Client: A tyrosine flanked by lysines stands out at this site on my target, a bacterial Rrf2 family transcriptional regulator. What does an 86-residue minibinder need there?

Target: MRLSTKSRYGTRMLIDIAENYHDGPVSVAEIASRTGISEKYMEKLIRRLKRAGLVLSKRGPKGGHILAKPAGHITVGDVVRALEDWVVLKGCSAGKDACDTCARQNSCPTKIVWEQANAAMFQTLDAYTLQSLLKPGL

Starting binder: GDDDDDDEDEDILMIEAIALEKMRLAMARYPGASREELIDAALRMFREEGPDFEDLIRRRGMSLEDLARLAKRHIREALEELLRAQ

Computed backbone of the complex, before any changes:
């Protein structure tokens, strides 16, 4: 399993905020200088993270971004759900209608397998908090 | 609730961001390399993103060659921007 670029950048951004909040909210420019992530792209990801309730923004000259919850309460799974459009299970592999239109959706053994695979993926991703990804002793 | 335009813009910004990241890595890893050597190194690193680009290709209906051309354009632009900043 690989984290996509969105999830990789989003996780790095949130870790940077968590490590640097001692001086107040963290600006996009500060995150960019430390991580090398494009400011323009980061602004797009920040909008998604705010919509998902993971980041808050403060305005003004001392403004910037802070985590909306403690780093120990934000999981990698939370970041993936906030940033990845594909996390919703697709329909059958034929690429046609979603399971919602299938007459067998409540008893379909293939649907059960995909739901269990998705749950197993997030069981793993949700086992890692942002706090667990910070350097020891920080 | 965004338009298709916002989704397409975000994908382009993602490609630009990765191109910038890989060019910075190439410049740091290969000091003294020519422009073409840096572009080739950054493009190789860009291709190593793998699964992200397979999903992007499928979603947008572009060929691998189209993605490679787009990536190379942004990589070259990143080099010029980073050289101007020095």
């Amino acid at each position: 399993m690989r984290l996509s670029t969105k999830s990789r950048y989003g996780t790095r951004m949130l870790i940077d905020i968590a490590e640097n909040y001692h001086d107040g909210p963290v600006s996009v420019a500060e995150i960019a200088s430390r991580t090398g992530i494009s400011e323009k792209y980061m602004e797009k990801l920040i909008r998604r993270l705010k919509r998902a309730g993971l980041v808050l923004s403060k305005r003004g000259p001392k403004g910037g971004h802070i985590l909306a919850k403690p780093a120990g309460h934000i999981t990698v799974g939370d970041v993936v759900r906030a940033l990845e459009d594909w996390v919703v299970l697709k329909g059958c592999s034929a690429g046609k209608d979603a399971c919602d239109t299938c007459a067998r959706q409540n008893s379909c053994p293939t649907k059960i397998v995909w739901e269990q695979a998705n749950a197993a993926m997030f069981q793993t991703l949700d086992a890692y908090t942002l706090q667990s990804l910070l350097k020891p002793g920080l | 609730g965004d338009d298709d335009d916002d989704d397409e813009d975000e994908d382009i910004l993602m490609i630009e961001a990765i191109a910038l990241e890989k060019m910075r890595l190439a410049m740091a890893r290969y000091p003294g390399a020519s422009r073409e050597e840096l572009i080739d190194a950054a493009l190789r690193m860009f291709r190593e993103e793998g699964p992200d680009f397979e999903d992007l290709i499928r979603r947008r209906g572009m060929s691998l060659e189209d993605l490679a051309r787009l990536a190379k354009r942004h990589i070259r632009e990143a080099l010029e921007e980073l050289l101007r900043a020095q």

Consultant: The interfaces are model-generated and the binding effects predicted from them, so neither is measured. That tyrosine, target Tyr41, meets Leu13, Met14 and Ala17 on the binder's first helix, while the second helix lies by target Arg2, Ser4 and Thr5. Each round mutates the reference, meaning the best binder so far.

Client: The first round changes glutamate 10 to aspartate, alanine 17 to glutamine, proline 51 to lysine and aspartate 55 to asparagine. Glu10 touches target Lys44 and Arg48, Ala17 target Tyr41, Pro51 target Arg2, and Asp55 nothing steadily. Does predicted binding go down?

Consultant: Yes, sharply. Gln17 reaches target Tyr9, Ile37 and Ser38, but Asp10 loses the Arg48 salt bridge and Lys51 leaves Arg2. Those losses may outweigh the gains.

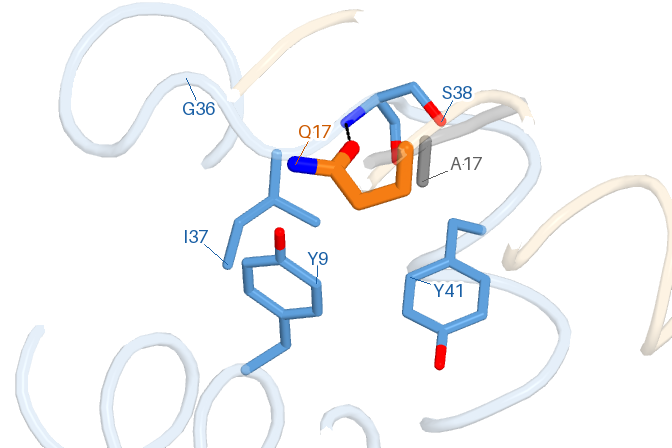
Alanine 17 to glutamine, with the old side chain gray, the new one orange, and target residues including Tyr9, Ser38 and Tyr41 blue. Only one of the repeated predictions is pictured each time, with dashes for its possible hydrogen bonds; only those that persist from model to model count as bonds in the text.

Client: Binder Glu21 forms salt bridges with target Arg8 and Arg12 and hydrogen bonds to target Tyr9. Is the glutamate 21 to lysine variant stronger or weaker than the reference?

Consultant: Much weaker in prediction, with no reliable binding position. A positive charge facing arginines is probably repelled.

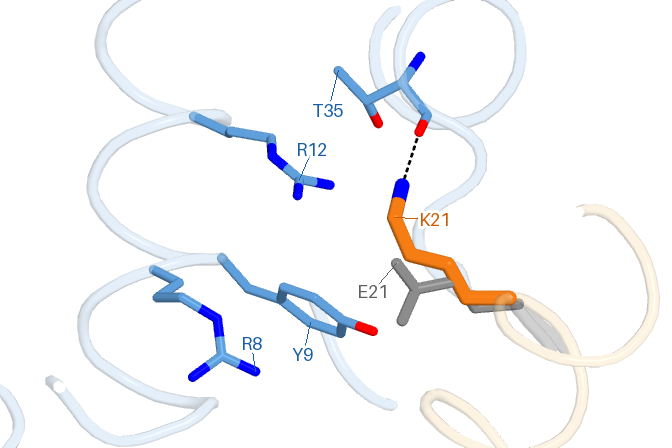
Glutamate 21 to lysine, with target Arg8, Tyr9 and Arg12.

Client: Is isoleucine 12 to arginine, at a first-helix position without steady target contact, likely to hurt?

Consultant: No, the predicted interaction stays about the same. The arginine finds no lasting partner either, and is not kept.

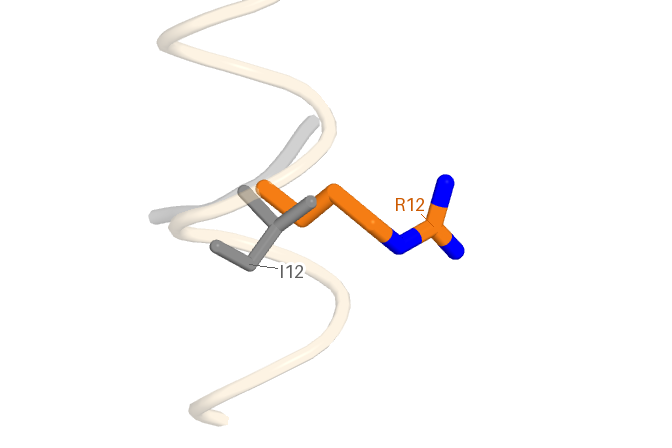
Isoleucine 12 to arginine, with no target residue close enough to draw.

Client: Binder Glu16 pairs with target Lys40, and Ile18 rests on target Thr5. After glutamate 16 to tyrosine and isoleucine 18 to tyrosine, does predicted binding drop?

Consultant: Yes, it drops. Both rings only graze the target, and the Lys40 bridge disappears, as do those from Glu21 to target Arg12 and Glu49 to target Arg8. Bulk seems a poor substitute for charge pairing here.

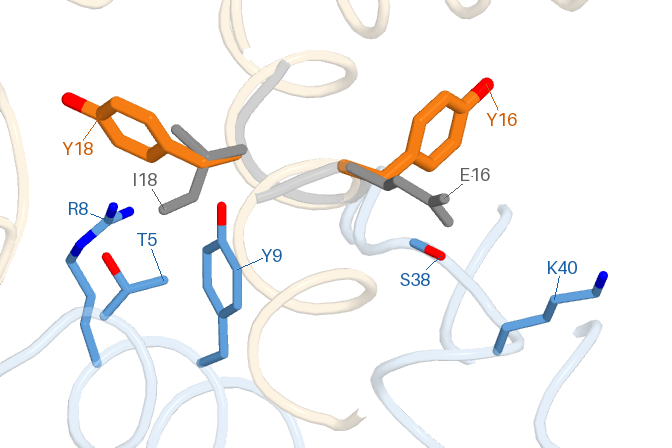
Glutamate 16 to tyrosine and isoleucine 18 to tyrosine, with target Thr5, Tyr9 and Lys40.

Client: Binder Leu13 nestles among target Lys40, Tyr41 and Lys44, and Arg24 hydrogen bonds to the backbone of target Gly36. Is leucine 13 to valine with arginine 24 to methionine stronger or weaker?

Consultant: Far weaker, as modelled, and it cannot be placed confidently. Valine has less reach and methionine cannot donate that bond, so either could be responsible.

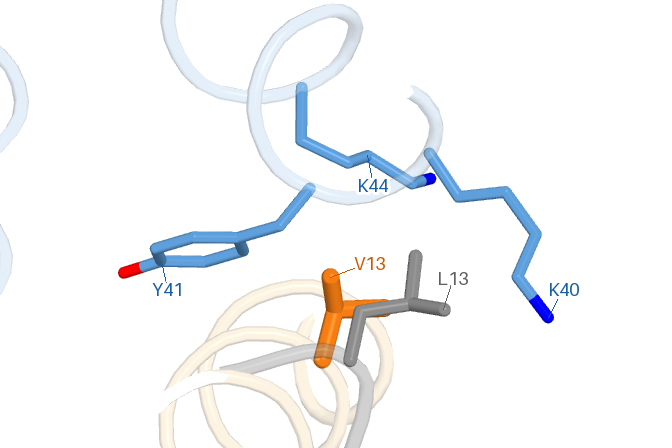
Leucine 13 to valine, laid onto the reference pose, with target Lys40, Tyr41 and Lys44.

Client: Next come methionine 14 to leucine, glutamate 21 to tyrosine, glutamate 49 to tyrosine and proline 51 to asparagine. Met14 touches target Thr5 and Tyr41, both glutamates target Arg8, and Pro51 target Arg2. Is this likely to hurt?

Consultant: Yes, it is expected to hurt badly. No dependable arrangement emerges, plausibly because Arg8 loses both acidic partners, though no mutation is isolated.

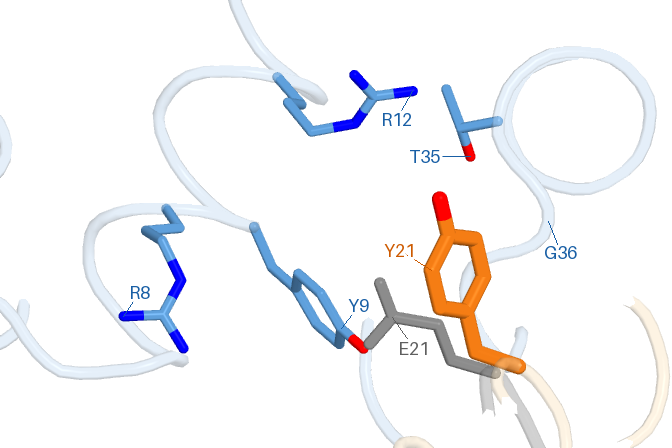
Glutamate 21 to tyrosine, with target Arg8, Tyr9 and Arg12.

Client: Glutamate 49 to aspartate shortens the second helix's partner for target Arg8. Does predicted binding go down?

Consultant: No, it stays about level. Asp49 pairs with target Arg2 instead, perhaps offsetting the loss of Glu21's bridge to target Arg12 and an Asp52 hydrogen bond to target Thr5. The reference stands.

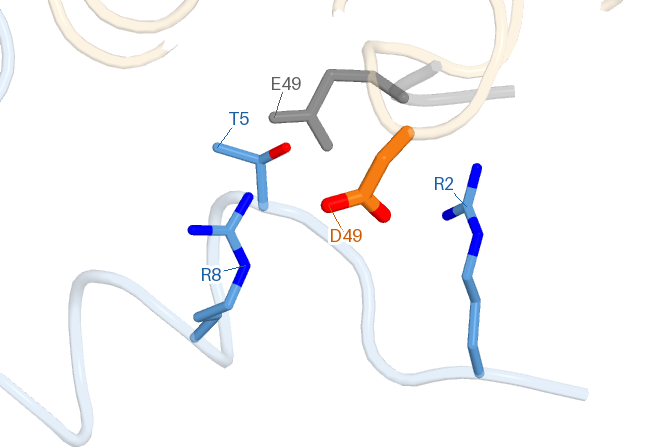
Glutamate 49 to aspartate, with target Arg2, Thr5 and Arg8.

Client: Take glutamate 10 to aspartate, against target Lys44 and Arg48, with isoleucine 18 to threonine, against target Thr5. Stronger or weaker?

Consultant: Predicted to be much weaker, with its placement uncertain. Aspartate may fall short of Arg48, and threonine offers less nonpolar surface.

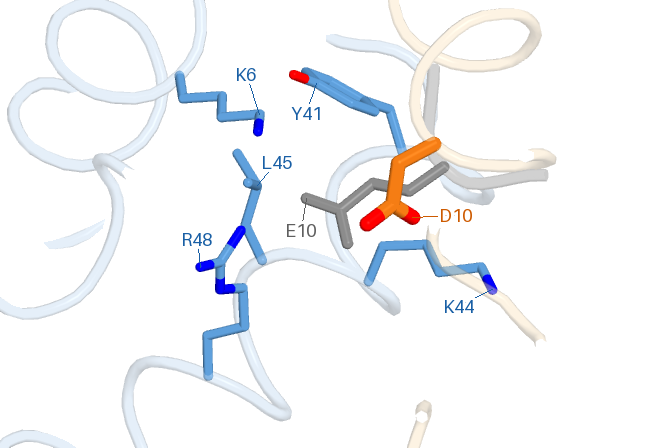
Glutamate 10 to aspartate, with target Tyr41, Lys44 and Arg48.

Client: Would glutamate 10 to methionine, methionine 14 to glutamine, isoleucine 18 to methionine and glutamate 21 to aspartate hurt? The originals touch target Arg48, Tyr41, Thr5 and Arg8, respectively.

Consultant: Yes, the predicted harm is large, and no trustworthy complex forms. Disturbing charge pairs and packing together is probably too much for the first helix's binding face.

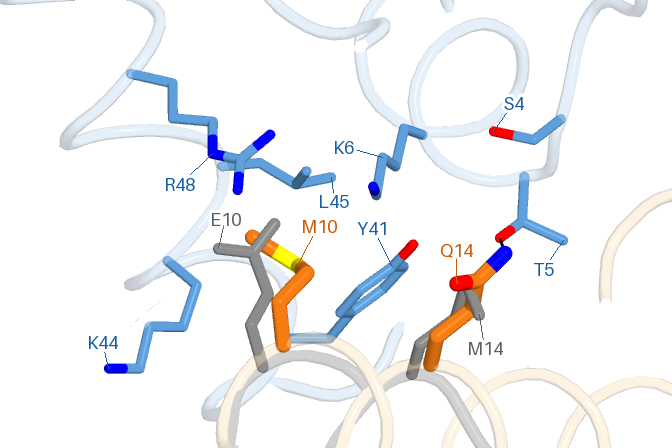
Glutamate 10 to methionine and methionine 14 to glutamine, with target Thr5, Tyr41 and Arg48.

Client: Binder Met14 lies against target Thr5 and Tyr41, while Glu65, in the third helix, has no steady contact. After methionine 14 to tryptophan and glutamate 65 to aspartate, does predicted binding fall?

Consultant: Yes, it falls. Trp14 hydrogen bonds to Thr5 and leans on target Lys6 and Tyr41. However, Glu21 loses target Arg12, Glu49 loses target Arg8, and Asp52 loses a hydrogen bond to Thr5, which may cost more than the ring adds.

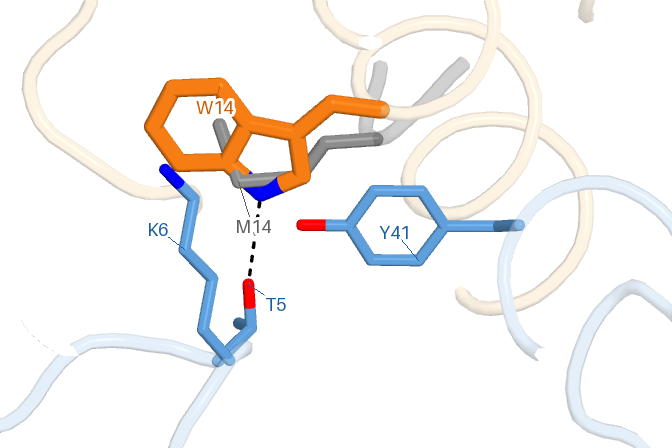
Methionine 14 to tryptophan, with target Thr5, Lys6 and Tyr41.

Client: Binder Gly50, in the second helix, has no lasting target contact. Is glycine 50 to tryptophan stronger or weaker?

Consultant: Neither, it is computed to be about on par. Even this large ring gains no steady contact, which probably explains it.

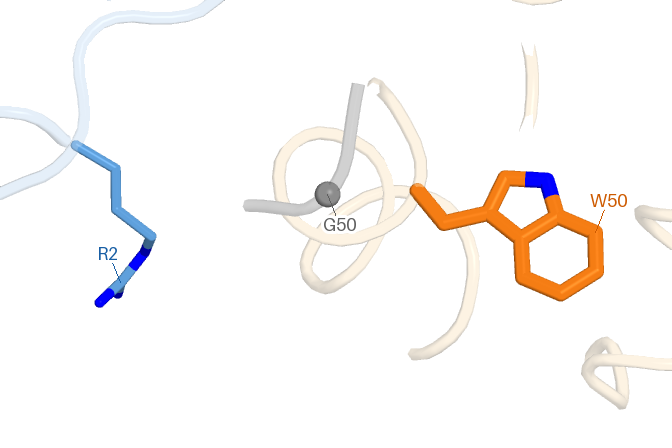
Glycine 50 to tryptophan, with target Arg2.

Client: Is isoleucine 15 to leucine, also outside the interface, likely to hurt?

Consultant: No, predicted binding holds about steady, presumably because leucine stays uninvolved too. The starting design remains the reference.

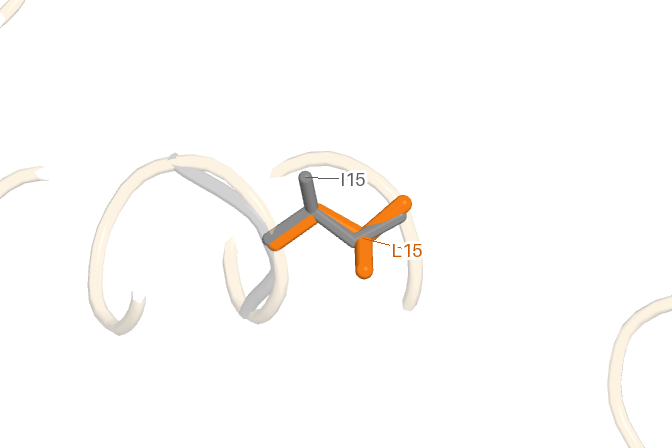
Isoleucine 15 to leucine, with no target residue near enough to show.

Client: Now methionine 14 to tryptophan, against target Thr5 and Tyr41, comes with isoleucine 75 to leucine, off the interface in the third helix. Does predicted binding go down?

Consultant: No, it goes up, and both mutations enter the reference. Trp14 again engages target Thr5, Lys6 and Tyr41. Ile18 gains target Tyr9, Leu20 target Ser38, and Asp52 a salt bridge to target Arg2. Glu21 still loses target Arg12, but the Glu49 and Asp52 bonds survive this time. That may separate the two tryptophan variants, though the contacts don't explain how the third-helix mutations matter.

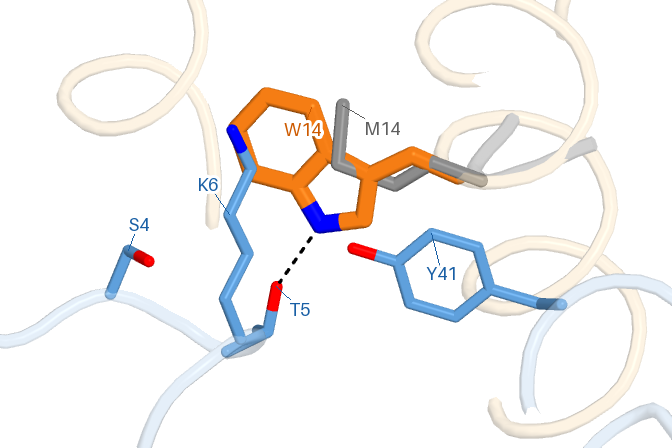
Methionine 14 to tryptophan, with target Ser4, Thr5, Lys6 and Tyr41.

Client: Binder Ile18 now touches target Thr5 and Tyr9. Is isoleucine 18 to valine stronger or weaker?

Consultant: Stronger in prediction, and it becomes the reference. Valine keeps the same partners, so contacts alone don't explain it. A smaller branched side chain may fit better one turn from Trp14.

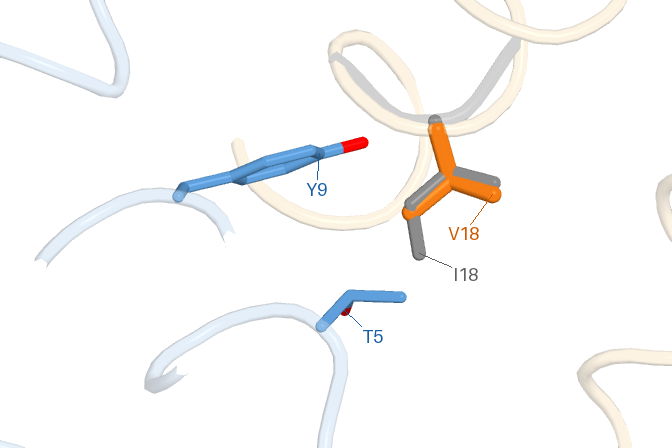
Isoleucine 18 to valine, with target Thr5 and Tyr9.

Client: Would glutamate 8 to glutamine, valine 18 to isoleucine, arginine 24 to serine and proline 51 to lysine hurt? Currently Glu8 touches target Lys40 and Lys44, Val18 target Thr5 and Tyr9, Arg24 target Gly36, and Pro51 target Arg2.

Consultant: Yes, it is predicted to. Gln8 lacks the Lys40 salt bridge and Ser24 loses Gly36, although Lys51 still touches Arg2. Undoing the valine probably contributes as well.

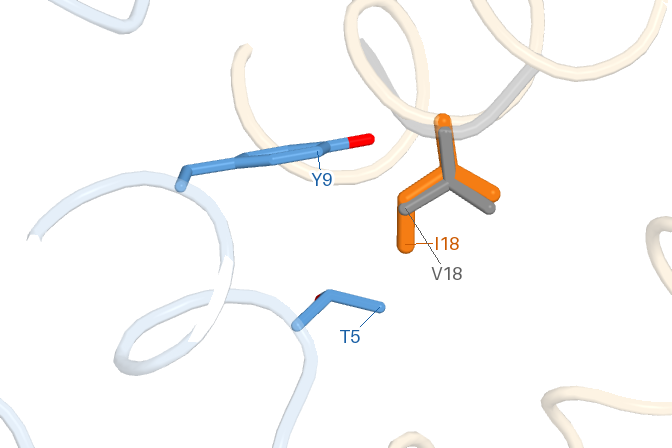
Valine 18 to isoleucine, with target Thr5 and Tyr9.

Client: Binder Trp14 spans target Thr5, Lys6 and Tyr41, and Lys22 sits near the like charge of target Arg8. After tryptophan 14 to phenylalanine and lysine 22 to histidine, does predicted binding decline?

Consultant: Yes, steeply. Phe14 touches Thr5 and Tyr41 without the hydrogen bond, His22 has no steady partner, and Val18 loses its packing. Tryptophan's size and ring NH probably matter, though histidine may share the blame.

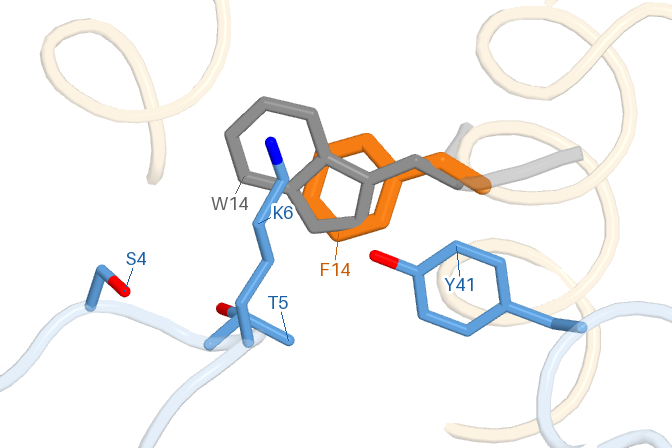
Tryptophan 14 to phenylalanine, with target Thr5, Lys6 and Tyr41.

Client: Consider aspartate 7 to glutamine, aspartate 9 to glutamate, glutamate 49 to glutamine and glycine 50 to alanine. Asp7 brushes target Lys44, Glu49 touches target Thr5 and Arg8, and the others have no steady contact. Stronger or weaker?

Consultant: Stronger, as modelled, and all four join the reference. Glu9 forms a salt bridge with Lys44, Gln7 skims target Arg48, Gln49 keeps Thr5 but gives up Arg8, and Ala50 stays uninvolved. Glutamate's extra reach is a plausible cause, though it is not isolated.

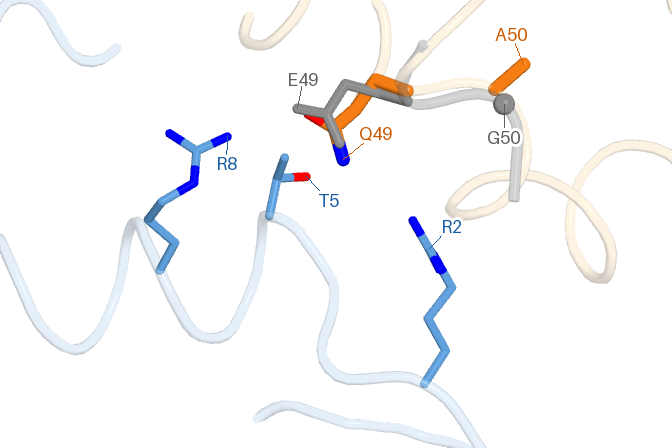
Glutamate 49 to glutamine and glycine 50 to alanine, with target Arg2, Thr5 and Arg8.

Client: Is glutamate 9 to isoleucine, replacing that partner of target Lys44, likely to hurt?

Consultant: Yes, severely in prediction, leaving no convincing placement. A nonpolar side chain cannot pair with lysine, which suggests this position favors an acid.

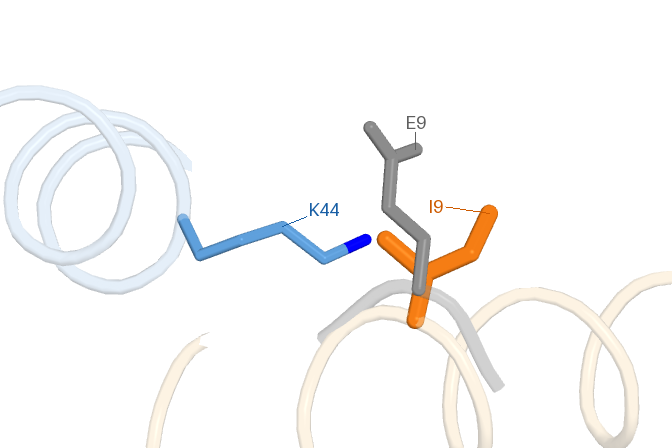
Glutamate 9 to isoleucine, with target Lys44.

Client: Binder Glu10 touches target Lys44 and Arg48, and Leu20 rests on target Ser38. After glutamate 10 to glycine and leucine 20 to tyrosine, does predicted binding go down?

Consultant: Yes, a long way. Gly10 only brushes target Tyr41 and Lys44, and Tyr20 hardly reaches target Gly36. Binder Asp6 picks up Lys44, apparently too little to replace the Arg48 bridge and lost packing. Glycine may also loosen the helix.

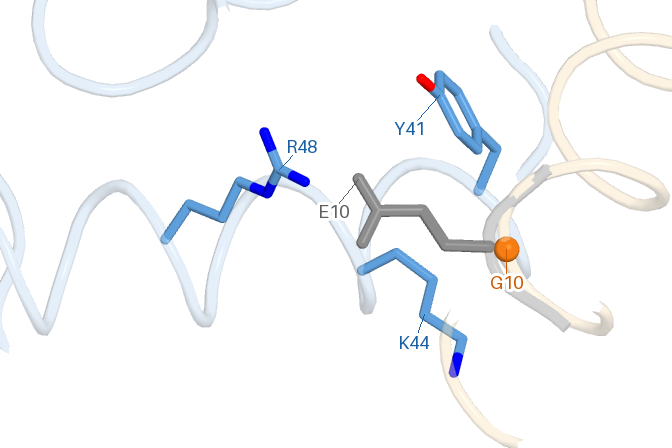
Glutamate 10 to glycine, with target Tyr41, Lys44 and Arg48.

Client: Which design is best overall?

Consultant: The reference carrying Gln7, Glu9, Trp14, Val18, Gln49, Ala50 and Leu75. It is predicted to bind far better than the start, with a confidently modelled interface.

Final binder: GDDDDDQEEEDILWIEAVALEKMRLAMARYPGASREELIDAALRMFREQAPDFEDLIRRRGMSLEDLARLAKRHLREALEELLRAQ

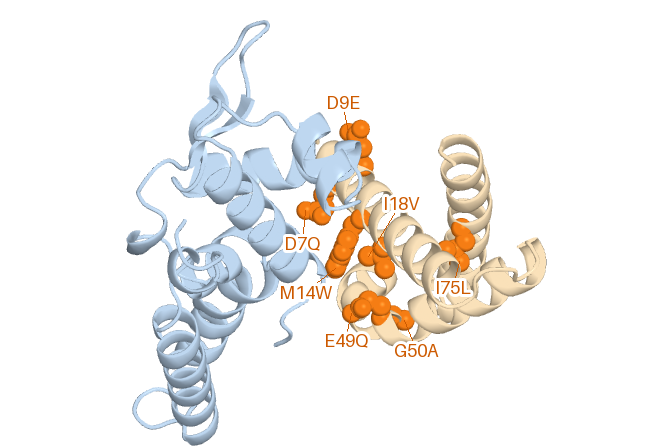
The whole final complex, with the target pale blue, the binder pale orange and side chains that differ from the start as orange spheres.

Client: So what does this target want from a binder?

Consultant: The predictions favor a helix with a nonpolar center and acids on either side. In the center, Leu13 and Ala17 cover target Tyr41, Trp14 joins them while hydrogen bonding to target Thr5, and compact Val18 fits target Thr5 and Tyr9. The tryptophan depends on context, since only one of the two rounds introducing it improves. On one side, Glu9 and Glu10 reach target Lys44 and Arg48. On the other, Glu21 holds target Arg8 and Tyr9. Support comes from Leu20 on target Ser38, Arg24 on target Gly36, and Pro51 and Asp52 around target Arg2 and Thr5. Position 49 need not be acidic.

The clearest things to avoid are a positive charge at binder position 21 and a nonpolar residue such as isoleucine at 9. Combined mutations also argue, less directly, against shortening 10, 13 or 24, phenylalanine at 14, and tyrosines at 16, 18 or 20. Single mutations off the interface, at 12, 15 and 50, make little predicted difference.